# A minibinder for a DUF3592 domain-containing protein

The target is a DUF3592 domain-containing protein from an Acidobacteriota bacterium.

Target sequence: MRLNWFNRLIYKLRGRDPMAEYLAWLIQFGRIAEGRILDFNHDDSMTTIFFRYNVANVDYETSQKLTPEQIKRAHQYIPGAIVSVRYDPKNPGSSLVT

Starting binder: DEEELAKLKFNPETGDIKNFTIKNPEKYSPDVVELHRIALRFVATNNLEKKIEYYKQIIELLKKLKGEKLTPDDEEMIRQVKAVVKYEIRRLLQ

All structures and changes in binding described here come from prediction, not from experiment.

## Contacts with the target's Asp43 and Glu61

The first variant carries T45Y, at a binder loop threonine that hydrogen bonds to the target's Asp43. The modelled interaction gets much weaker, and no reliable complex emerges. Tyrosine keeps a hydroxyl but holds it much farther from the backbone, probably too far for the same bond.

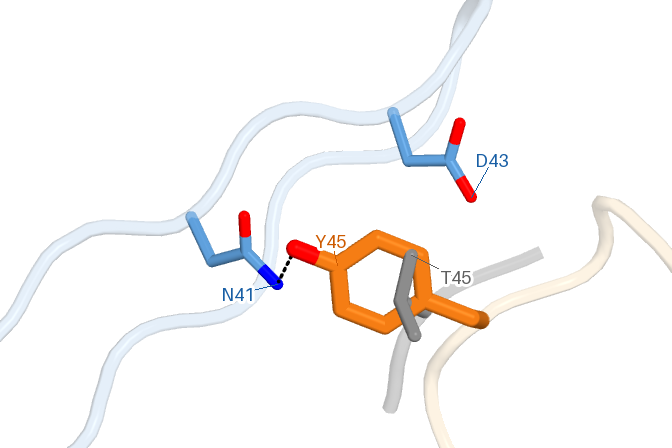
T45Y beside the target's Asn41 and Asp43, with the old side chain gray, the new one orange and target residues blue. In every panel, a dashed line is a polar contact in that particular model; the text counts only contacts that most of the models share.

R37E reverses the charge of an arginine in the binder's second helix that lies against the target's Glu61 and forms a salt bridge with it. This is a far poorer predicted binder, with no dependable placement. An attractive pair has presumably become a repulsive one.

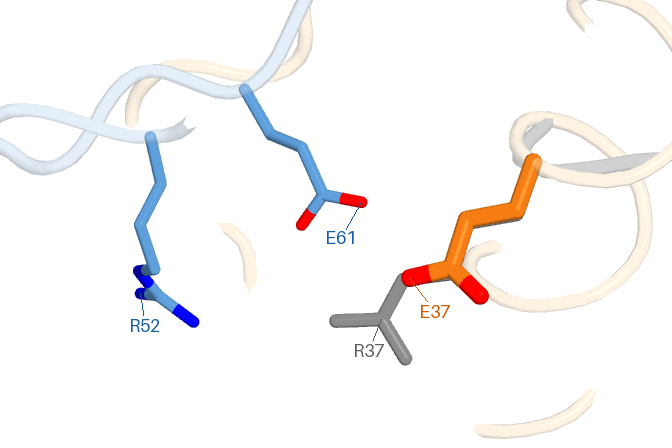
R37E laid onto the incumbent's pose, with the target's Arg52 and Glu61.

## The face around the target's Thr62 and Ser63

The binder's Asn19, in a long loop, hydrogen bonds to the target's Thr62 and to the backbone of Ser63 and Ser95. With N19T, the modelled interaction weakens. The binder shifts, and Thr19 finds no lasting partner. An amide can donate and accept several hydrogen bonds at once, which the shorter threonine probably cannot match.

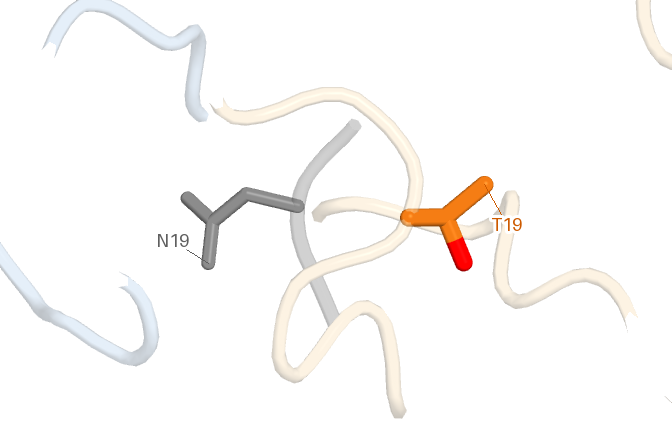
N19T, with the old binder laid onto the new pose and no target residue near enough to draw.

K9A and F20Y come together in the same loop, where Lys9 has no regular target contact and Phe20 grazes the target's Glu61 and Thr62. The pair makes a poorer predicted binder. Both positions keep much the same relation to the target, but the pose moves: the binder's Asn19 loses the target's Ser95, and its Leu40 leaves Thr62 and Ser63. The cost may lie in these indirect losses.

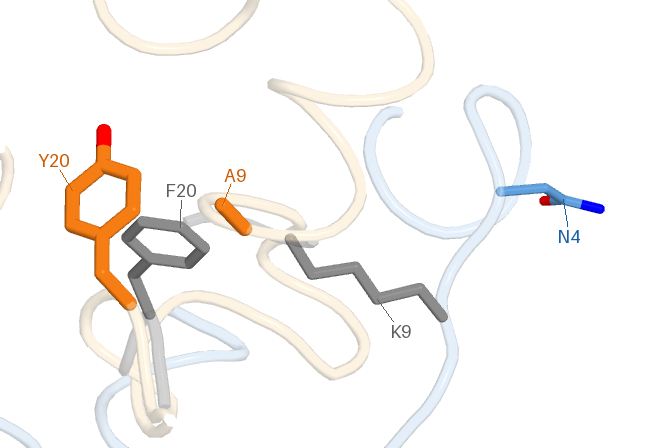
F20Y and K9A, with the target's Asn4.

Another variant combines I22N and L40S. The binder's Ile22 rests on the target's Glu61 and pairs with it backbone to backbone, while Leu40, in the second helix, covers the target's Phe50, Thr62 and Ser63. The modelled interaction becomes far weaker, leaving no trustworthy pose. Both mutations trade a hydrophobic side chain for a small polar one, so either could remove needed packing.

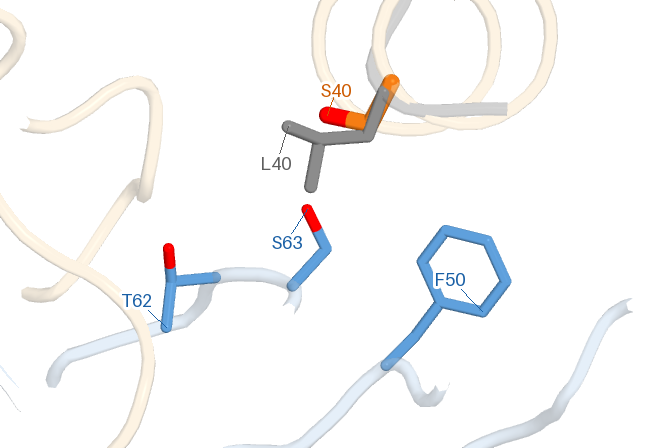
L40S laid onto the incumbent's pose, with the target's Phe50, Thr62 and Ser63.

E13K changes a binder loop glutamate that makes no consistent target contact. The result is a poorer predicted binder. Lys13 hydrogen bonds to both the side chain and the backbone of the target's Ser95, but the pose shifts and the binder's Asn19 loses its bond to that backbone. The new donor may be competing with a better placed one.

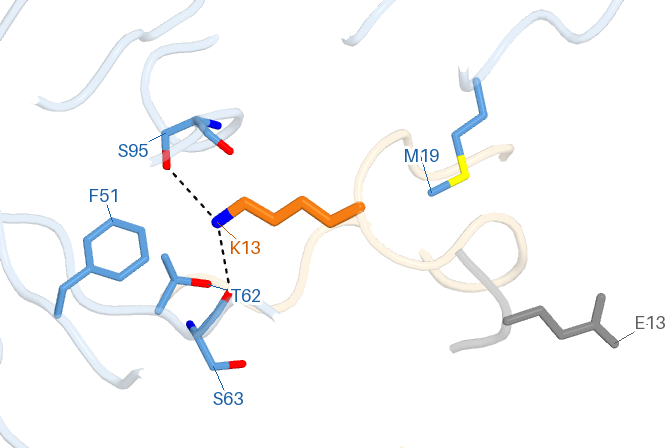
E13K, with the old binder laid onto the new pose, near the target's Met19, Phe51, Thr62, Ser63 and Ser95.

K9Q removes the charge from the binder's Lys9, which has no fixed partner. The modelled interaction is essentially unchanged, and the starting design remains the incumbent. The pose shifts and Gln9 brushes the target's Met19, apparently too lightly to matter.

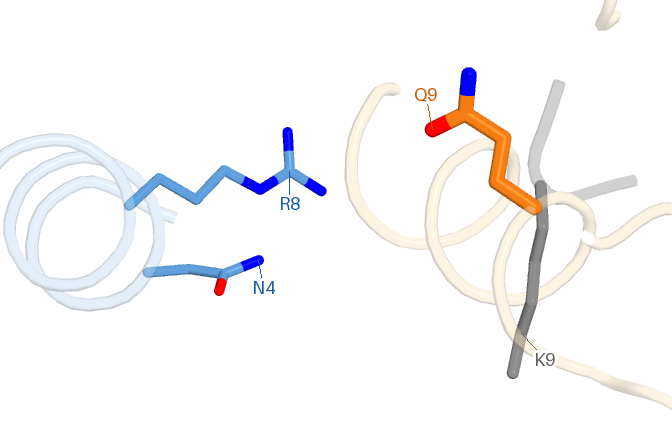
K9Q, with the target's Asn4 and Arg8.

E26D shortens a binder loop glutamate lying near the like charge of the target's Asp59, and L40K replaces the leucine over the target's Phe50, Thr62 and Ser63. Together they give a much poorer predicted binder. Asp26 is clear of the target, and the binder's Asn24 gains a hydrogen bond to the Asp59 backbone. In the shifted pose, however, Lys40 misses Ser63, and the binder's Asn19 loses both bonds to the target backbone. A charge on this partly hydrophobic patch is the likelier cause, though it is not tested alone.

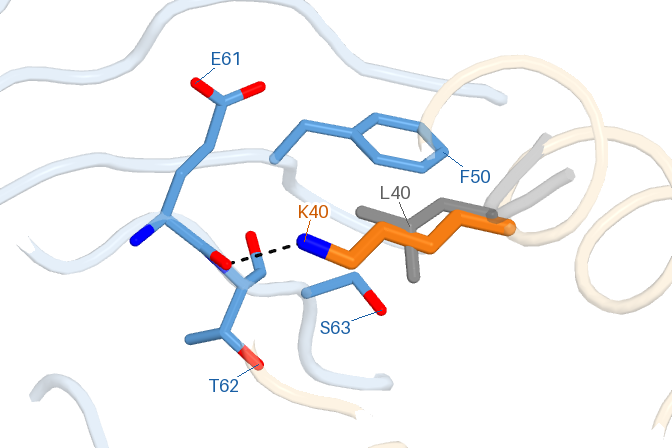
L40K, with the target's Phe50, Glu61, Thr62 and Ser63.

## The binder's long loop

D16S and F20V shrink two binder residues: Asp16, which has no settled target contact, and Phe20, which skims the target's Glu61 and Thr62. The modelled interaction gets weaker. Ser16 just reaches the target's Met19, Val20 keeps the light contacts, and the binder's Asn24 gains its extra bond. But the binder moves, its Asn19 loses both bonds to the target backbone, and its Leu40 leaves the target's Ser63. The mutated residues may help shape the loop.

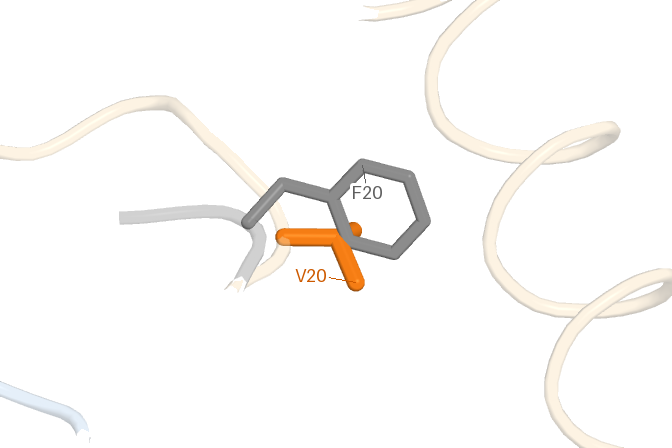
F20V, with no target residue near enough to draw.

D16Y puts an aromatic ring at the same unengaged binder position. This variant is a poorer predicted binder than the incumbent. Tyr16 lies against the target's Met19 and hydrogen bonds to Ser94, while the binder's Asn19 loses the target's Ser63 backbone. That bond, or something the aspartate gives the loop, seems to be worth more than the new contacts.

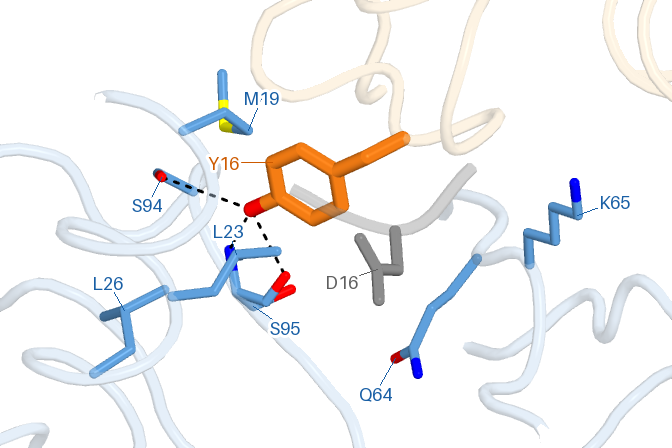
D16Y among the target's Met19, Leu23, Leu26, Gln64, Lys65, Ser94 and Ser95.

I17L, in the binder's loop, accompanies E49K, in its third helix; neither original residue regularly touches the target. A weaker modelled interaction follows. Lys49 stays uninvolved and Leu17 grazes the target's Thr62 and Ser63, but the binder's Asn19 and Leu40 both lose Ser63. Leucine's different branching may crowd this spot, although the charge reversal could also contribute.

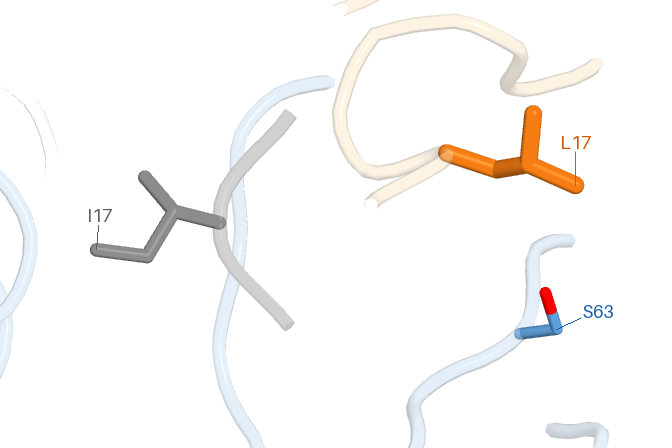
I17L, with the old binder laid onto the new pose, beside the target's Ser63.

F20S is paired with P25R. The binder's Phe20 lightly touches the target's Glu61 and Thr62, and its Pro25 sits against Asp59. The modelled interaction weakens sharply, and the binder cannot be placed with confidence. Although arginine might seem to suit an acidic neighbor, losing both an aromatic ring and a rigid proline may loosen the loop too much.

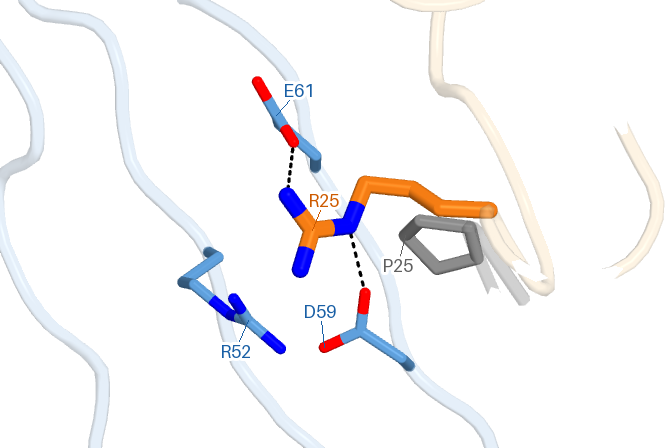
P25R, with the target's Arg52, Asp59 and Glu61.

K18Q alters a binder loop lysine with no persistent target contact. The variant is a better predicted binder and becomes the incumbent. In a shifted pose, Gln18 settles against Leu23 in the target's helix and hydrogen bonds to the backbone of Ser95. A neutral amide probably sits beside a leucine more comfortably than a charge does, while still offering a polar tip.

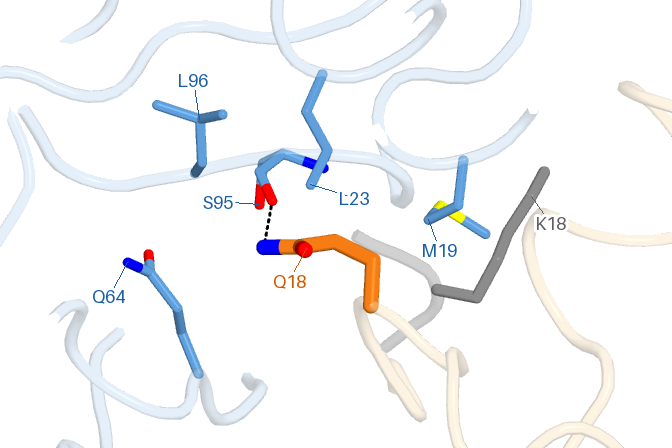
K18Q among the target's Met19, Leu23, Gln64, Ser95 and Leu96.

## Across the target's strands

With Gln18 in place, A44H enlarges an alanine in the binder's second helix that fits against the target's Thr48 and Phe50 and hydrogen bonds through its backbone to Asn41. The modelled interaction gets much weaker. His44 keeps Thr48, reaches the target's Lys65 and bonds to Ser63, but gives up Phe50 and Asn41. The pose shifts, and the binder's Asn46 loses its backbone bond to the target's Asp43. The ring is probably too large to let the helix sit close.

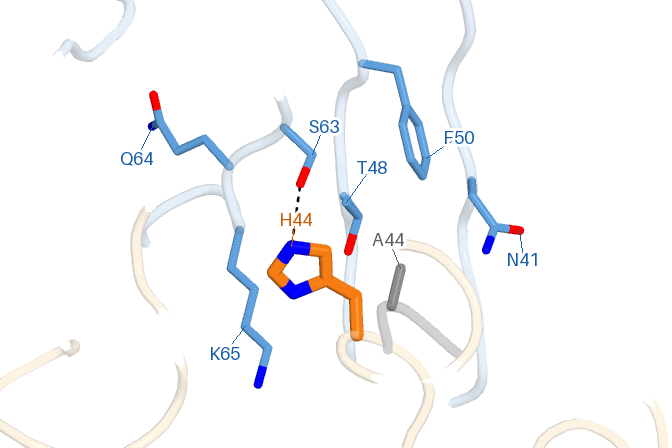
A44H among the target's Asn41, Thr48, Phe50, Ser63, Gln64 and Lys65.

F20I and K23Q are tried together. In the incumbent, the backbone of Phe20 hydrogen bonds to the target's Thr62, and Lys23 lies across the target's Val58 and Tyr60. The outcome is a far poorer predicted binder. Gln23 retains the packing, but Ile20 loses the bond, and as the pose moves the binder's Gln18 loses both partners. This points tentatively to position 20, where every replacement has belonged to a poorer variant, though always with a second mutation.

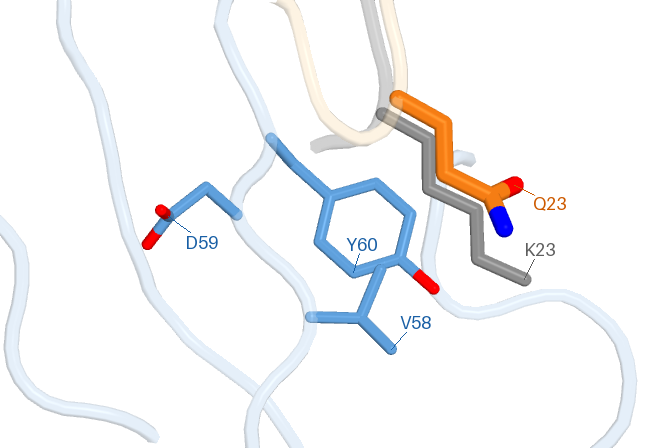
K23Q, with the target's Val58, Asp59 and Tyr60.

N46K comes with K51I. The binder's Asn46, in a loop, touches the target's Met46 and hydrogen bonds through its backbone to Asp43, while Lys51, in the third helix, has no regular target contact. The modelled interaction gets stronger, and both mutations join K18Q in the incumbent.

Lys46 keeps the old contacts, and Ile51 makes none. Elsewhere, the binder's Asp16 forms a salt bridge with the target's Lys65, its Lys9 meets the target's Met19, and its Glu13 approaches the like-charged target Asp17. The binder's Gln18 and Phe20 lose their hydrogen bonds to the target. Lysine may suit the acidic surroundings, or isoleucine may steady the binder's fold; the contacts do not decide between them.

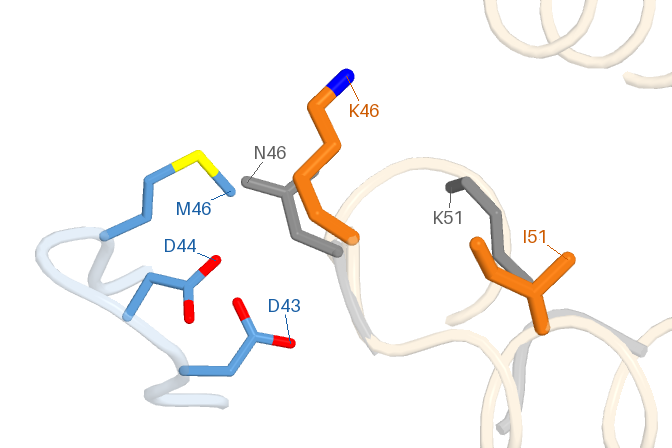
N46K and K51I, with the target's Asp43, Asp44 and Met46.

K23A trims the binder lysine that spans the target's Val58 and Tyr60. The variant is about as good a predicted binder as the incumbent, which stays in place. Ala23 touches only Tyr60, and the binder's Asn24 gains a bond to the target's Asp59 backbone. Neither length nor charge seems essential here, which fits the suspicion that F20I caused the earlier loss.

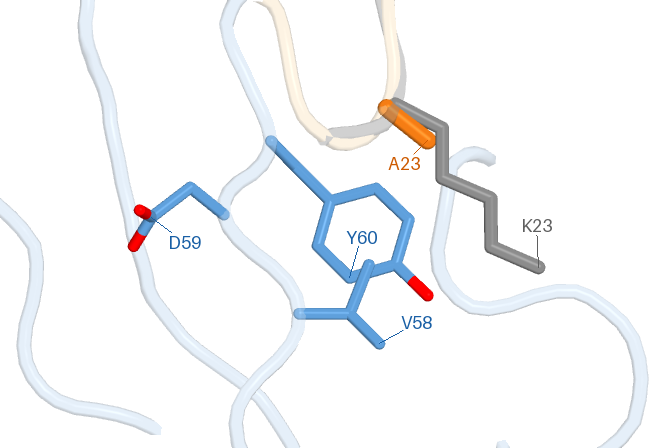
K23A, with the target's Val58, Asp59 and Tyr60.

F10M and L40T replace the binder's Phe10, a loop residue that brushes the target's Met19, and its Leu40, which covers the target's Phe50, Thr62 and Ser63. The modelled interaction is greatly weakened. Met10 keeps the light contact, but Thr40 reaches only Phe50, and the binder's Arg37 and Ala44 lose packing as well. The binder's Glu26 gains a salt bridge with the target's Arg52, while Arg37 comes close to that same positive charge. Threonine is probably too short to seat the helix, though F10M may share the cost.

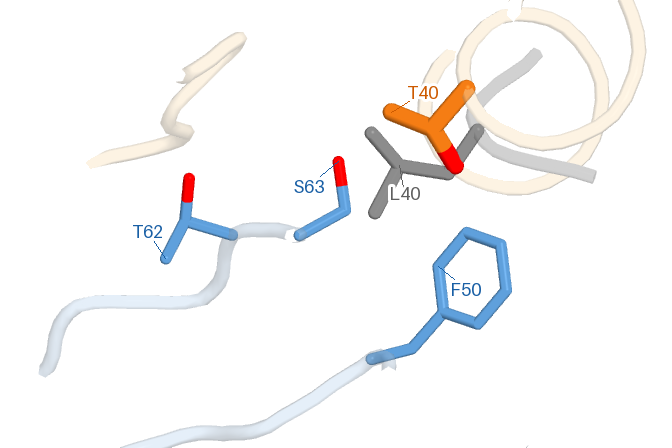
L40T, with the target's Phe50, Thr62 and Ser63.

## What the target asks of a binder

The best design carries K18Q, N46K and K51I. It is a much better predicted binder than the starting design, and its interface is modelled with confidence.

Final binder: DEEELAKLKFNPETGDIQNFTIKNPEKYSPDVVELHRIALRFVATKNLEKIIEYYKQIIELLKKLKGEKLTPDDEEMIRQVKAVVKYEIRRLLQ

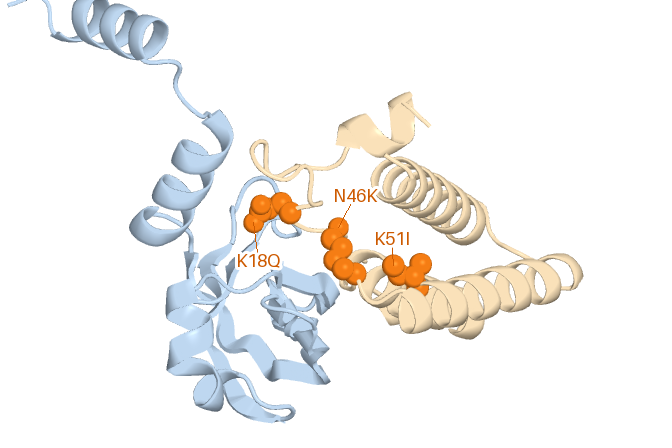
The final complex, with the target pale blue, the binder pale orange and the side chains that differ from the start as orange spheres.

The predictions favor a binder loop that runs along the target's strand from Val58 to Ser63. The binder's Ile22 and Asn24 pair with the target backbone, its Thr21 packs and hydrogen bonds at the target's Thr62, and its Asn19 links the target's Thr62, Ser63 and Ser95. Glutamine is preferred to lysine at binder position 18. Asp16 and, less certainly, Phe20 are best retained, while positions 9 and 23 tolerate some change.

In and just beyond the binder's second helix, the predictions favor a positive charge at 37 facing the target's Glu61, a small residue at 44, and a compact hydrogen bond donor at 45 facing the target's Asp43. Leucine appears to suit position 40, although every replacement came with another mutation. Lys46 and Ile51 are supported only as a pair.

The models argue against bulk at binder positions 44 and 45, an acid at 37, and polar or charged residues at 40. They also discourage adding contacts at the expense of the hydrogen bonds made by the binder's Asn19, since no such trade improves predicted binding.